Side-chain replacements in a minibinder for an aphid GSKIP domain protein

A phenylalanine on a target helix lies at the heart of the binding site, met by leucines, a histidine and a tyrosine from a two-helix, 63-residue minibinder. The target is a GSKIP domain-containing protein from Aphididae. All structures and binding outcomes here are model predictions, and experiments might show otherwise.

Target sequence: MENPLDWYAEAKSVIDSEISLLNHISISSLVVSDGVYLNIETLENQKFCVLLNKQGFRVVAKAFDQDTNTSQFSYETHFALLSNISKSYSRRFNELVAVKLNEVAGSCKDTDN

Starting binder: NYARYIIAFLYDLVEKHLKPHERRIEEAGKLSPPDEAAMQQLLRYLKAIEAEAEKLERKEAAQ

This is the structural model for those sequences.
Amino acid sequence: MENPLDWYAEAKSVIDSEISLLNHISISSLVVSDGVYLNIETLENQKFCVLLNKQGFRVVAKAFDQDTNTSQFSYETHFALLSNISKSYSRRFNELVAVKLNEVAGSCKDTDN
Amino acid sequence: NYARYIIAFLYDLVEKHLKPHERRIEEAGKLSPPDEAAMQQLLRYLKAIEAEAEKLERKEAAQ
Repeated sequence: MENPLDWYAEAKSVIDSEISLLNHISISSLVVSDGVYLNIETLENQKFCVLLNKQGFRVVAKAFDQDTNTSQFSYETHFALLSNISKSYSRRFNELVAVKLNEVAGSCKDTDN
Repeated sequence: NYARYIIAFLYDLVEKHLKPHERRIEEAGKLSPPDEAAMQQLLRYLKAIEAEAEKLERKEAAQ
């Protein structure tokens, strides 16, 4: 076994952090010895199966629980993957950060008087 | 106070997008364009968060 817990730990971290910005994200029923498959549905209602392994995140199908080897490109981070397959994800993440930064800047000024 | 909670929230948010992948990012050396763009955006946010944190630290040190 070549570190199956490391892949599940990385996948679980991604699921926990991003589930509110997607329609769905979960571990697929597909099994592989040195990685983990993820099922992702974006807010645009696009379905993907993604393989996470040592090369990173690779879209392997445009459906859940399938590996049809649709792409050879791997992303190093889930942020890059999700930003590429979902404009809504990228827009919502950027808006969240910008809104919170503005709240901090305004709060500091109010405290100053 | 509220400003501290928001700063901490923002640090945690940005770190959640990098920390799980840190080893693989380090080993990649040169990132492909999509990952390079993603990294630059996260770094810009990190710099903005640090600037607000420094303002808060100076304000509290002056009190």

Every replacement is made in the binder. Each design is built from and compared with the working design, the best one so far.

Binder L13 rests against target F93 and L96. How would binding shift with L13G? It would likely weaken greatly, and the complex can no longer be modelled with confidence. Glycine removes a hydrophobic side chain and tends to loosen helices, and either effect could be responsible.

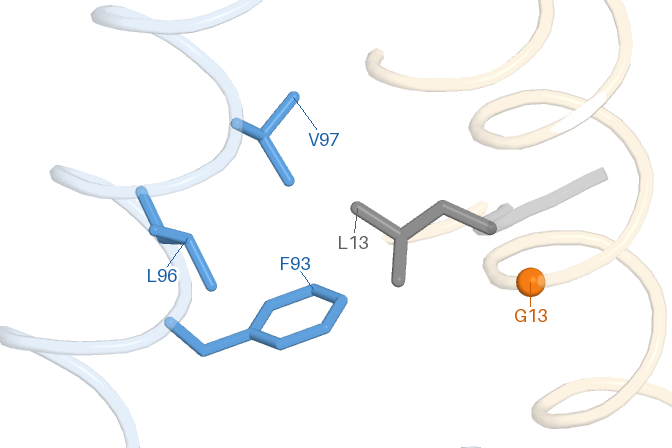
L13G beside target F93, L96 and V97, with the old side chain gray, the new one orange and target residues blue. In every panel, a dashed line is a polar contact in that particular model; the text counts only contacts that most of the models share.

Binder I6 touches target K100 and V104, and binder L13 meets F93 and L96. Binder R24 forms salt bridges with target E10 and E76, while binder K59 hydrogen-bonds to the C108 backbone. After I6K + L13S + R24G + K59T, how well does the design bind? Probably far less well, and no reliable pose emerges. Hydrophobic and charged contacts are disturbed together, so the cause cannot be narrowed down.

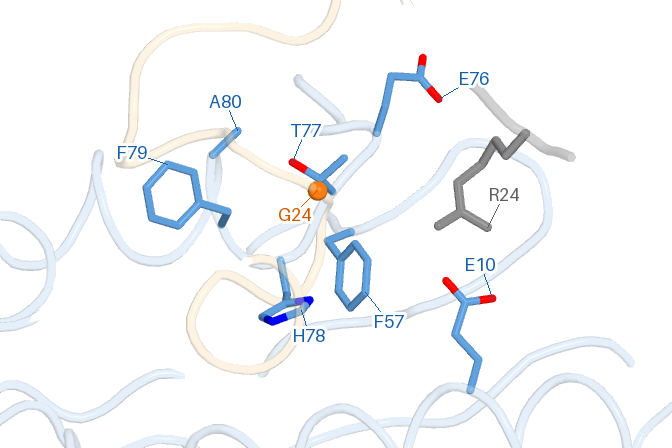
R24G, overlaid on the earlier pose, near target E10, E76 and T77.

Binder A38, in the second helix, sits against target F79 and A80. Is A38W a favourable change? No, it is predicted to be strongly unfavourable. The tryptophan keeps both neighbours and adds packing and a hydrogen bond with target T77, but far away, binder Y2 loses its bond to target E103 and binder I7 leaves V104. The large ring may wedge the binder out of position.

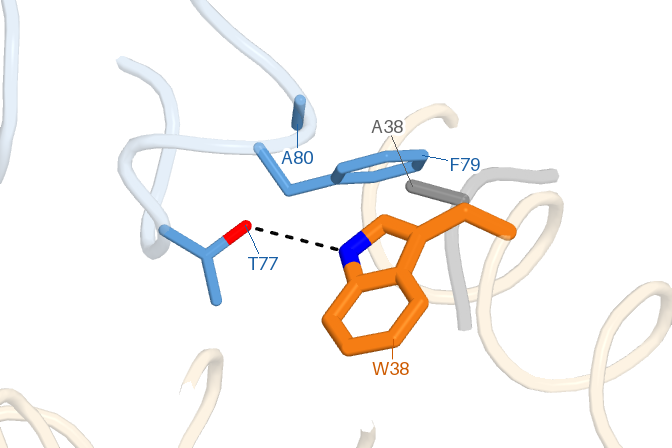
A38W with target T77, F79 and A80.

Binder F9 leans on target K100, and binder L13 on F93 and L96. Binder S32 and P34 both meet target F73, with P34 also reaching Y75. How does F9I + L13F + S32T + P34I change affinity? It probably lowers it sharply, leaving the binder's placement uncertain. The new side chains are mostly hydrophobic, which suggests a problem of shape, though no single replacement can be blamed.

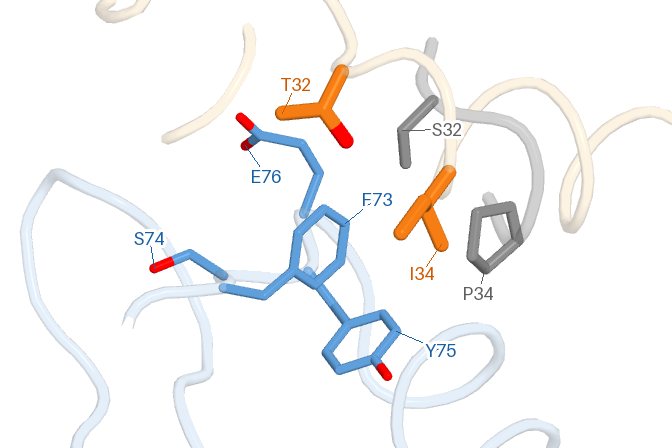
P34I + S32T near target F73, Y75 and E76.

Binder I6, early in the first helix, lies against target K100 and V104. In which direction does I6F shift affinity? Steeply downward, by prediction, with no trustworthy bound structure. A broad, rigid ring may not fit where the compact isoleucine does.

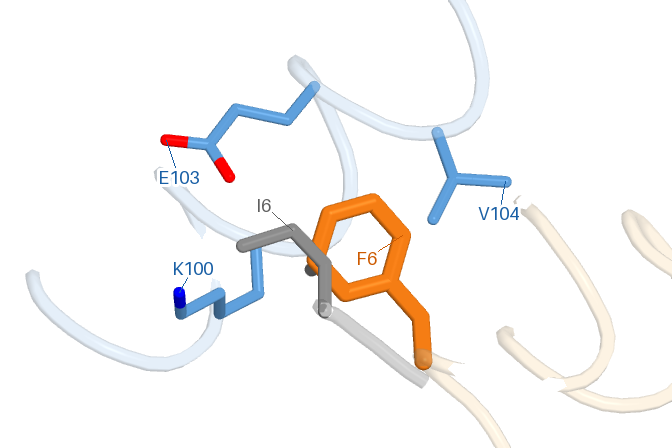
I6F with target K100, E103 and V104.

Binder D35 hydrogen-bonds to the target loop at E76 and T77. Binder F9 touches target K100, binder R24 pairs with E10 and E76, and binder K59 reaches C108. Is F9Y + R24M + D35L + K59R harmful or helpful? Very harmful, according to the prediction, which settles on no dependable pose. Methionine and leucine cannot supply the polar bonds of R24 and D35, a plausible cause that this design does not isolate.

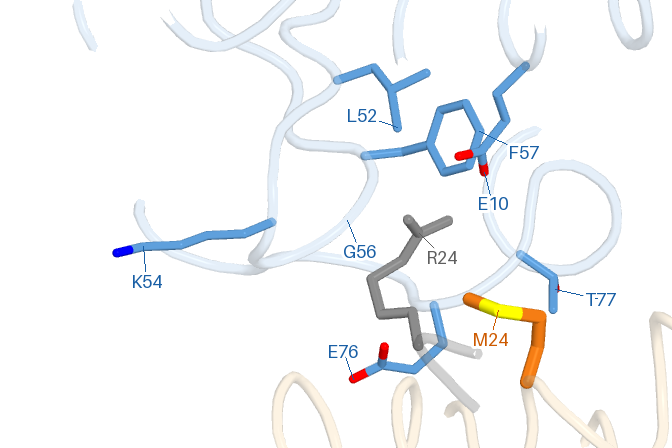
R24M, overlaid on the earlier pose, near target E10, G56 and E76.

Binder L13 presents a branched aliphatic side chain to target F93 and L96. How would binding shift with L13Y? It would likely weaken severely, and the bound arrangement becomes unclear. Since glycine also fares badly, the position seems to need leucine's particular size and shape.

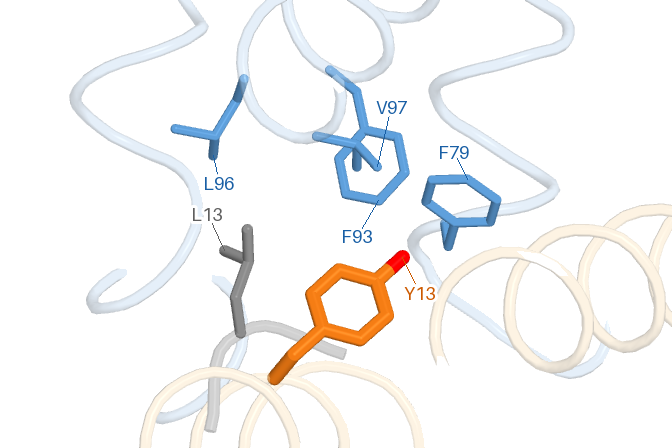
L13Y with target F79, F93, L96 and V97.

Binder H17 hydrogen-bonds to target E18 and Y89 amid H78, F79 and F93. Binder F9 meets target K100, binder L13 meets F93 and L96, and binder loop residue L31 meets E76. After F9L + L13F + H17Y + L31M, how well does the design bind? Probably much less well. Binder L9 retains target K100, but F13 loses target L96, Y17 loses the bond to target Y89, and M31 finds no lasting partner. Contacts near the binder's N-terminus also rearrange, so the bulkier rings may be displacing the first helix.

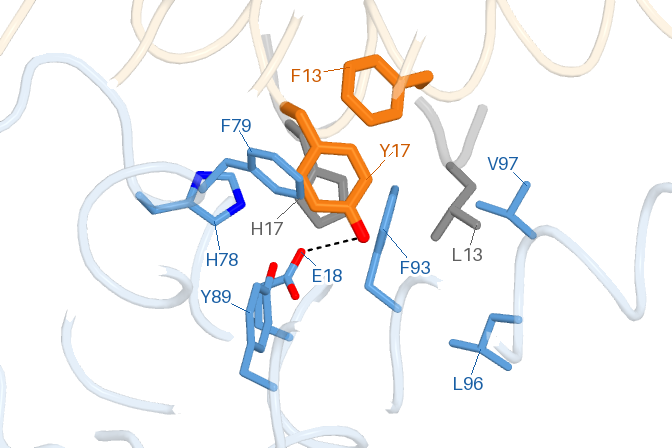
H17Y + L13F near target E18, Y89, F93 and L96.

Binder H17 has both an acidic partner, target E18, and aromatic neighbours. Is H17R a favourable change? Yes, it is predicted to be favourable. The arginine forms a salt bridge with target E18 and a hydrogen bond to the S17 backbone, while staying against H78, F79 and F93. Its flexible stem probably suits the rings as its charged tip complements the glutamate. H17R is carried forward into the working design.

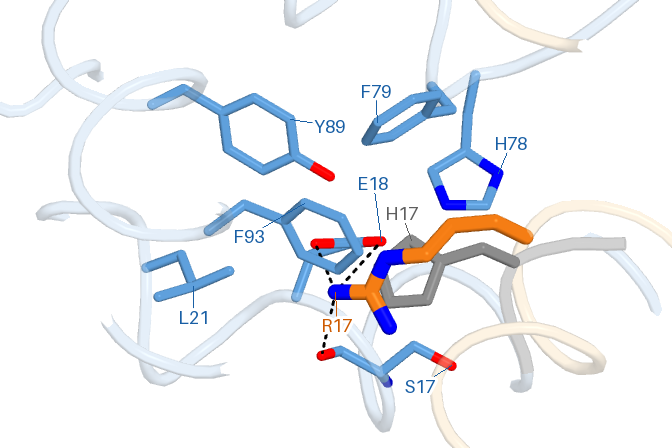
H17R with target S17, E18, H78, F79 and F93.

Binder I49, in the second helix, only grazes target L101. How does I49V change affinity? It probably leaves it about the same. Valine makes similarly faint contact, so the missing carbon seems to matter little at this fringe position. The working design keeps I49.

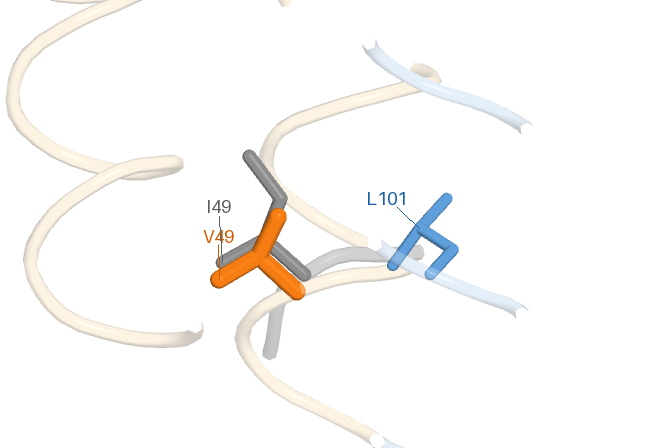
I49V beside target L101.

Binder L10 nestles among target V97, K100 and L101, and binder H21 hydrogen-bonds to target E10 and H78. Binder L31 touches target E76, and binder A48 just brushes L101. In which direction does L10V + H21E + L31E + A48M shift affinity? It likely drops a long way, and the binder cannot be placed reliably. The new glutamates may be repelled by target E10 and E76, and valine may underfill the leucine's space.

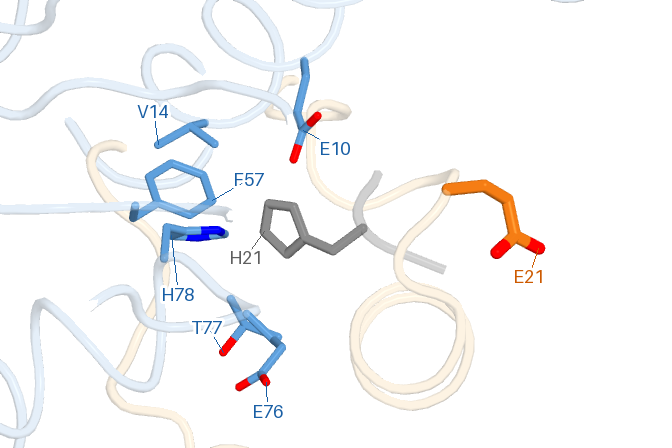
H21E, overlaid on the earlier pose, near target E10, E76 and H78.

Binder D35 hydrogen-bonds to target E76 and T77, while binder K16, E52 and K59 touch target S17, V104 and C108, respectively. Is K16T + D35Y + E52Y + K59H harmful or helpful? Markedly harmful, as modelled. Binder Y52 spreads across target L101, V104 and A105, but Y35 lies on the loop without hydrogen bonds, and T16 and H59 hardly reach the target. The lost polar bonds may outweigh the added packing.

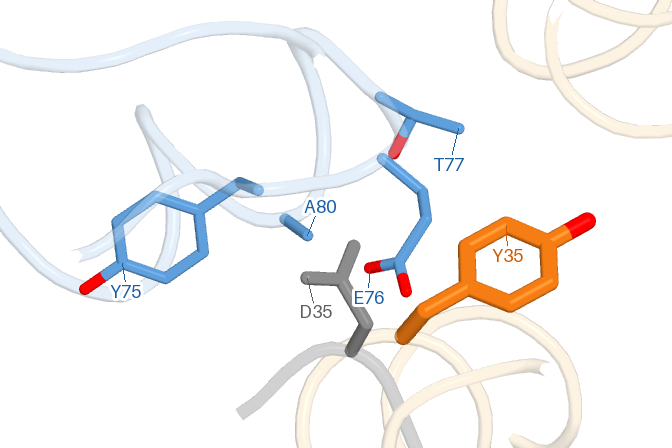
D35Y with target Y75, E76, T77 and A80.

Binder H21 bonds to target E10 and H78 and touches F57 and T77. Binder A3 skims target V104 and S107, binder A28 skims E76, and binder Y11 has no consistent contact. How would binding shift with A3G + Y11R + H21I + A28R? It would probably strengthen. Binder I21 keeps only target T77, but R28 gains a hydrogen bond to the target's K54 backbone, and R17 gains one to target Y89. Binder G3 stays marginal and R11 unengaged. The new bonds and extra positive charge near an acidic patch may help, though the credit cannot be divided. All four replacements join the working design.

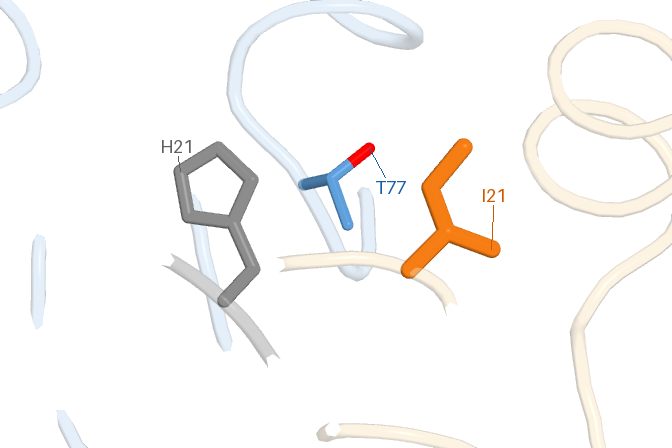
H21I beside target T77, with the earlier binder overlaid on the variant's pose.

Binder R17 now bonds to target S17, E18 and Y89. Binder K16 also touches S17, binder R24 bonds to the target's E76 backbone, and binder L56 meets C108. After K16I + R17P + R24I + L56Y, how well does the design bind? Probably far less well. Binder P17 retains only target F79, I24 loses the backbone bond, and I16 makes scant contact, although Y56 adds target V104. Proline is a likely culprit, since it removes the arginine's polar network and can distort the helix.

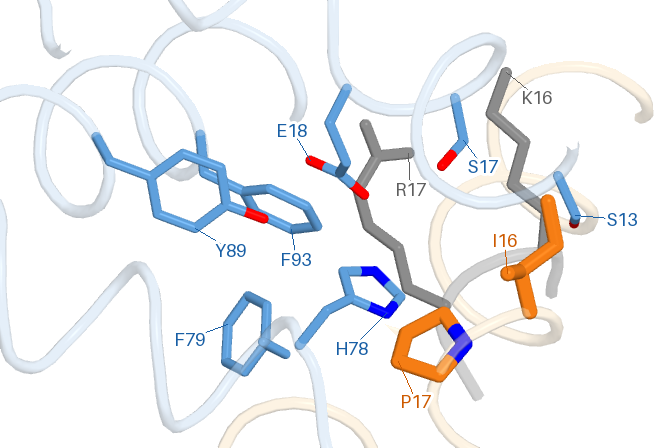
R17P + K16I near target S17, E18, F79 and Y89.

Binder P34, at the start of the second helix, sits against target F73 and Y75. Is P34Q a favourable change? No, it is predicted to be unfavourable. Glutamine keeps both neighbours, but other contacts shift, and binder Q41 loses its hydrogen bond to target N94. The local contacts do not explain the decline; proline's rigidity may help to position the helix.

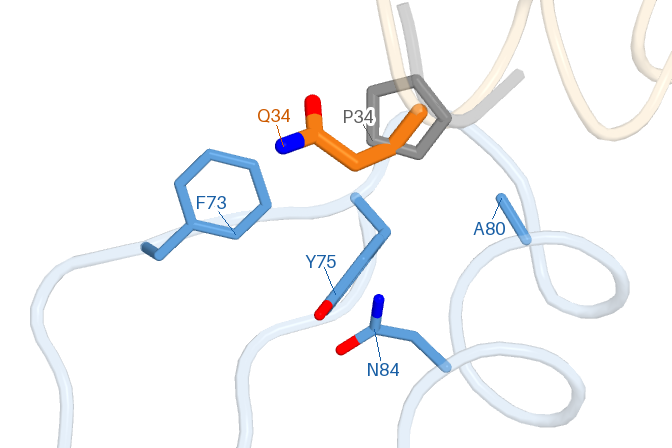
P34Q with target F73, Y75, A80 and N84.

Binder I7 and E52 both touch target V104, binder K16 meets S17, and binder D35 bonds to the target's E76 and T77. How does I7Y + K16M + D35R + E52K change affinity? It probably lowers it greatly, and no convincing complex results. Arginine cannot accept hydrogen bonds as aspartate does, which may matter, although D35 has only been changed alongside other residues.

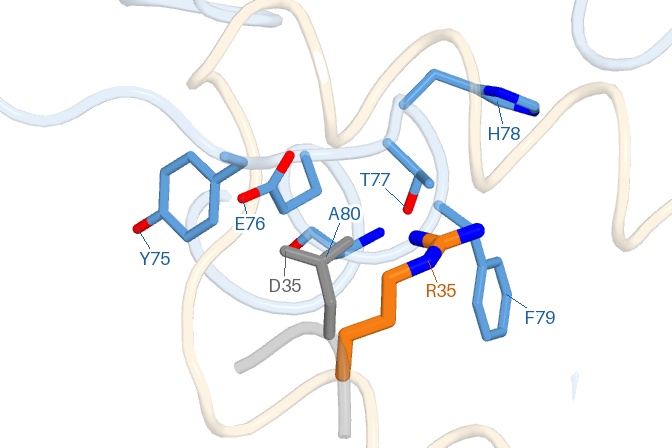
D35R, overlaid on the earlier pose, near target E76, T77 and A80.

Binder L13 contacts target F93 and L96, and binder P34 contacts F73 and Y75. Binder Q41 bonds to target N94, and binder A48 lies at the edge of L101. In which direction does L13I + P34L + Q41L + A48Y shift affinity? It likely falls steeply, with the pose too uncertain to read. Altered shapes at binder positions 13 and 34, both sensitive in single replacements, could contribute, as could losing the glutamine's bond or adding tyrosine's bulk.

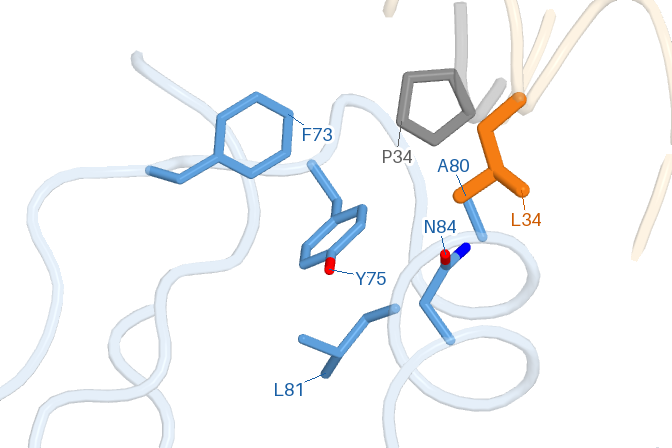
P34L, overlaid on the earlier pose, near target F73, Y75 and A80.

The best design overall carries A3G + Y11R + H17R + H21I + A28R. Its interface is modelled with confidence, and it is predicted to bind far better than the starting binder.

Final binder: NYGRYIIAFLRDLVEKRLKPIERRIEERGKLSPPDEAAMQQLLRYLKAIEAEAEKLERKEAAQ

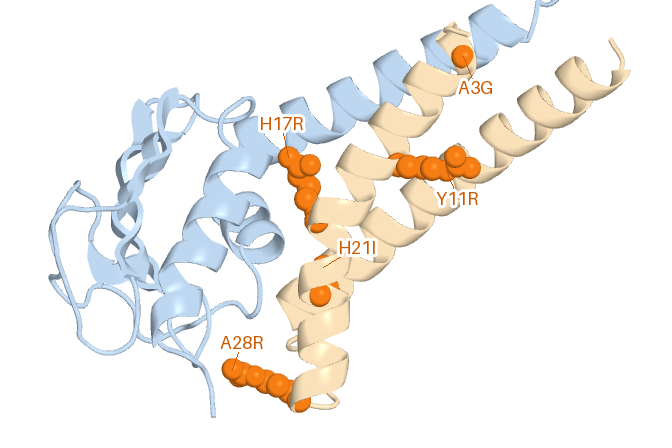
The whole final complex, with the target pale blue, the binder pale orange and side chains that differ from the start as orange spheres.

The predictions favour closely fitted hydrophobic side chains along the target helix from F93 to V104, supplied by binder I6, I7, F9, L10, L13, L42 and Y45. Single replacements support isoleucine over phenylalanine at position 6 and leucine over glycine or tyrosine at 13. They also support a small alanine at 38, facing target F79 and A80, and proline at 34, facing target F73 and Y75. Binder position 49 tolerates valine.

On the polar side, the clearest preference is for arginine at binder position 17, pairing with target E18 beside the aromatic rings. Combined replacements suggest, less firmly, keeping binder D35 and R24 to hydrogen-bond with the target loop around E76, and R28 to reach the target's K54 backbone. The predictions argue against large rings at binder positions 6, 13 and 38 and, more tentatively, against helix breakers in the middle of the first helix or new acidic side chains near target E10 and E76.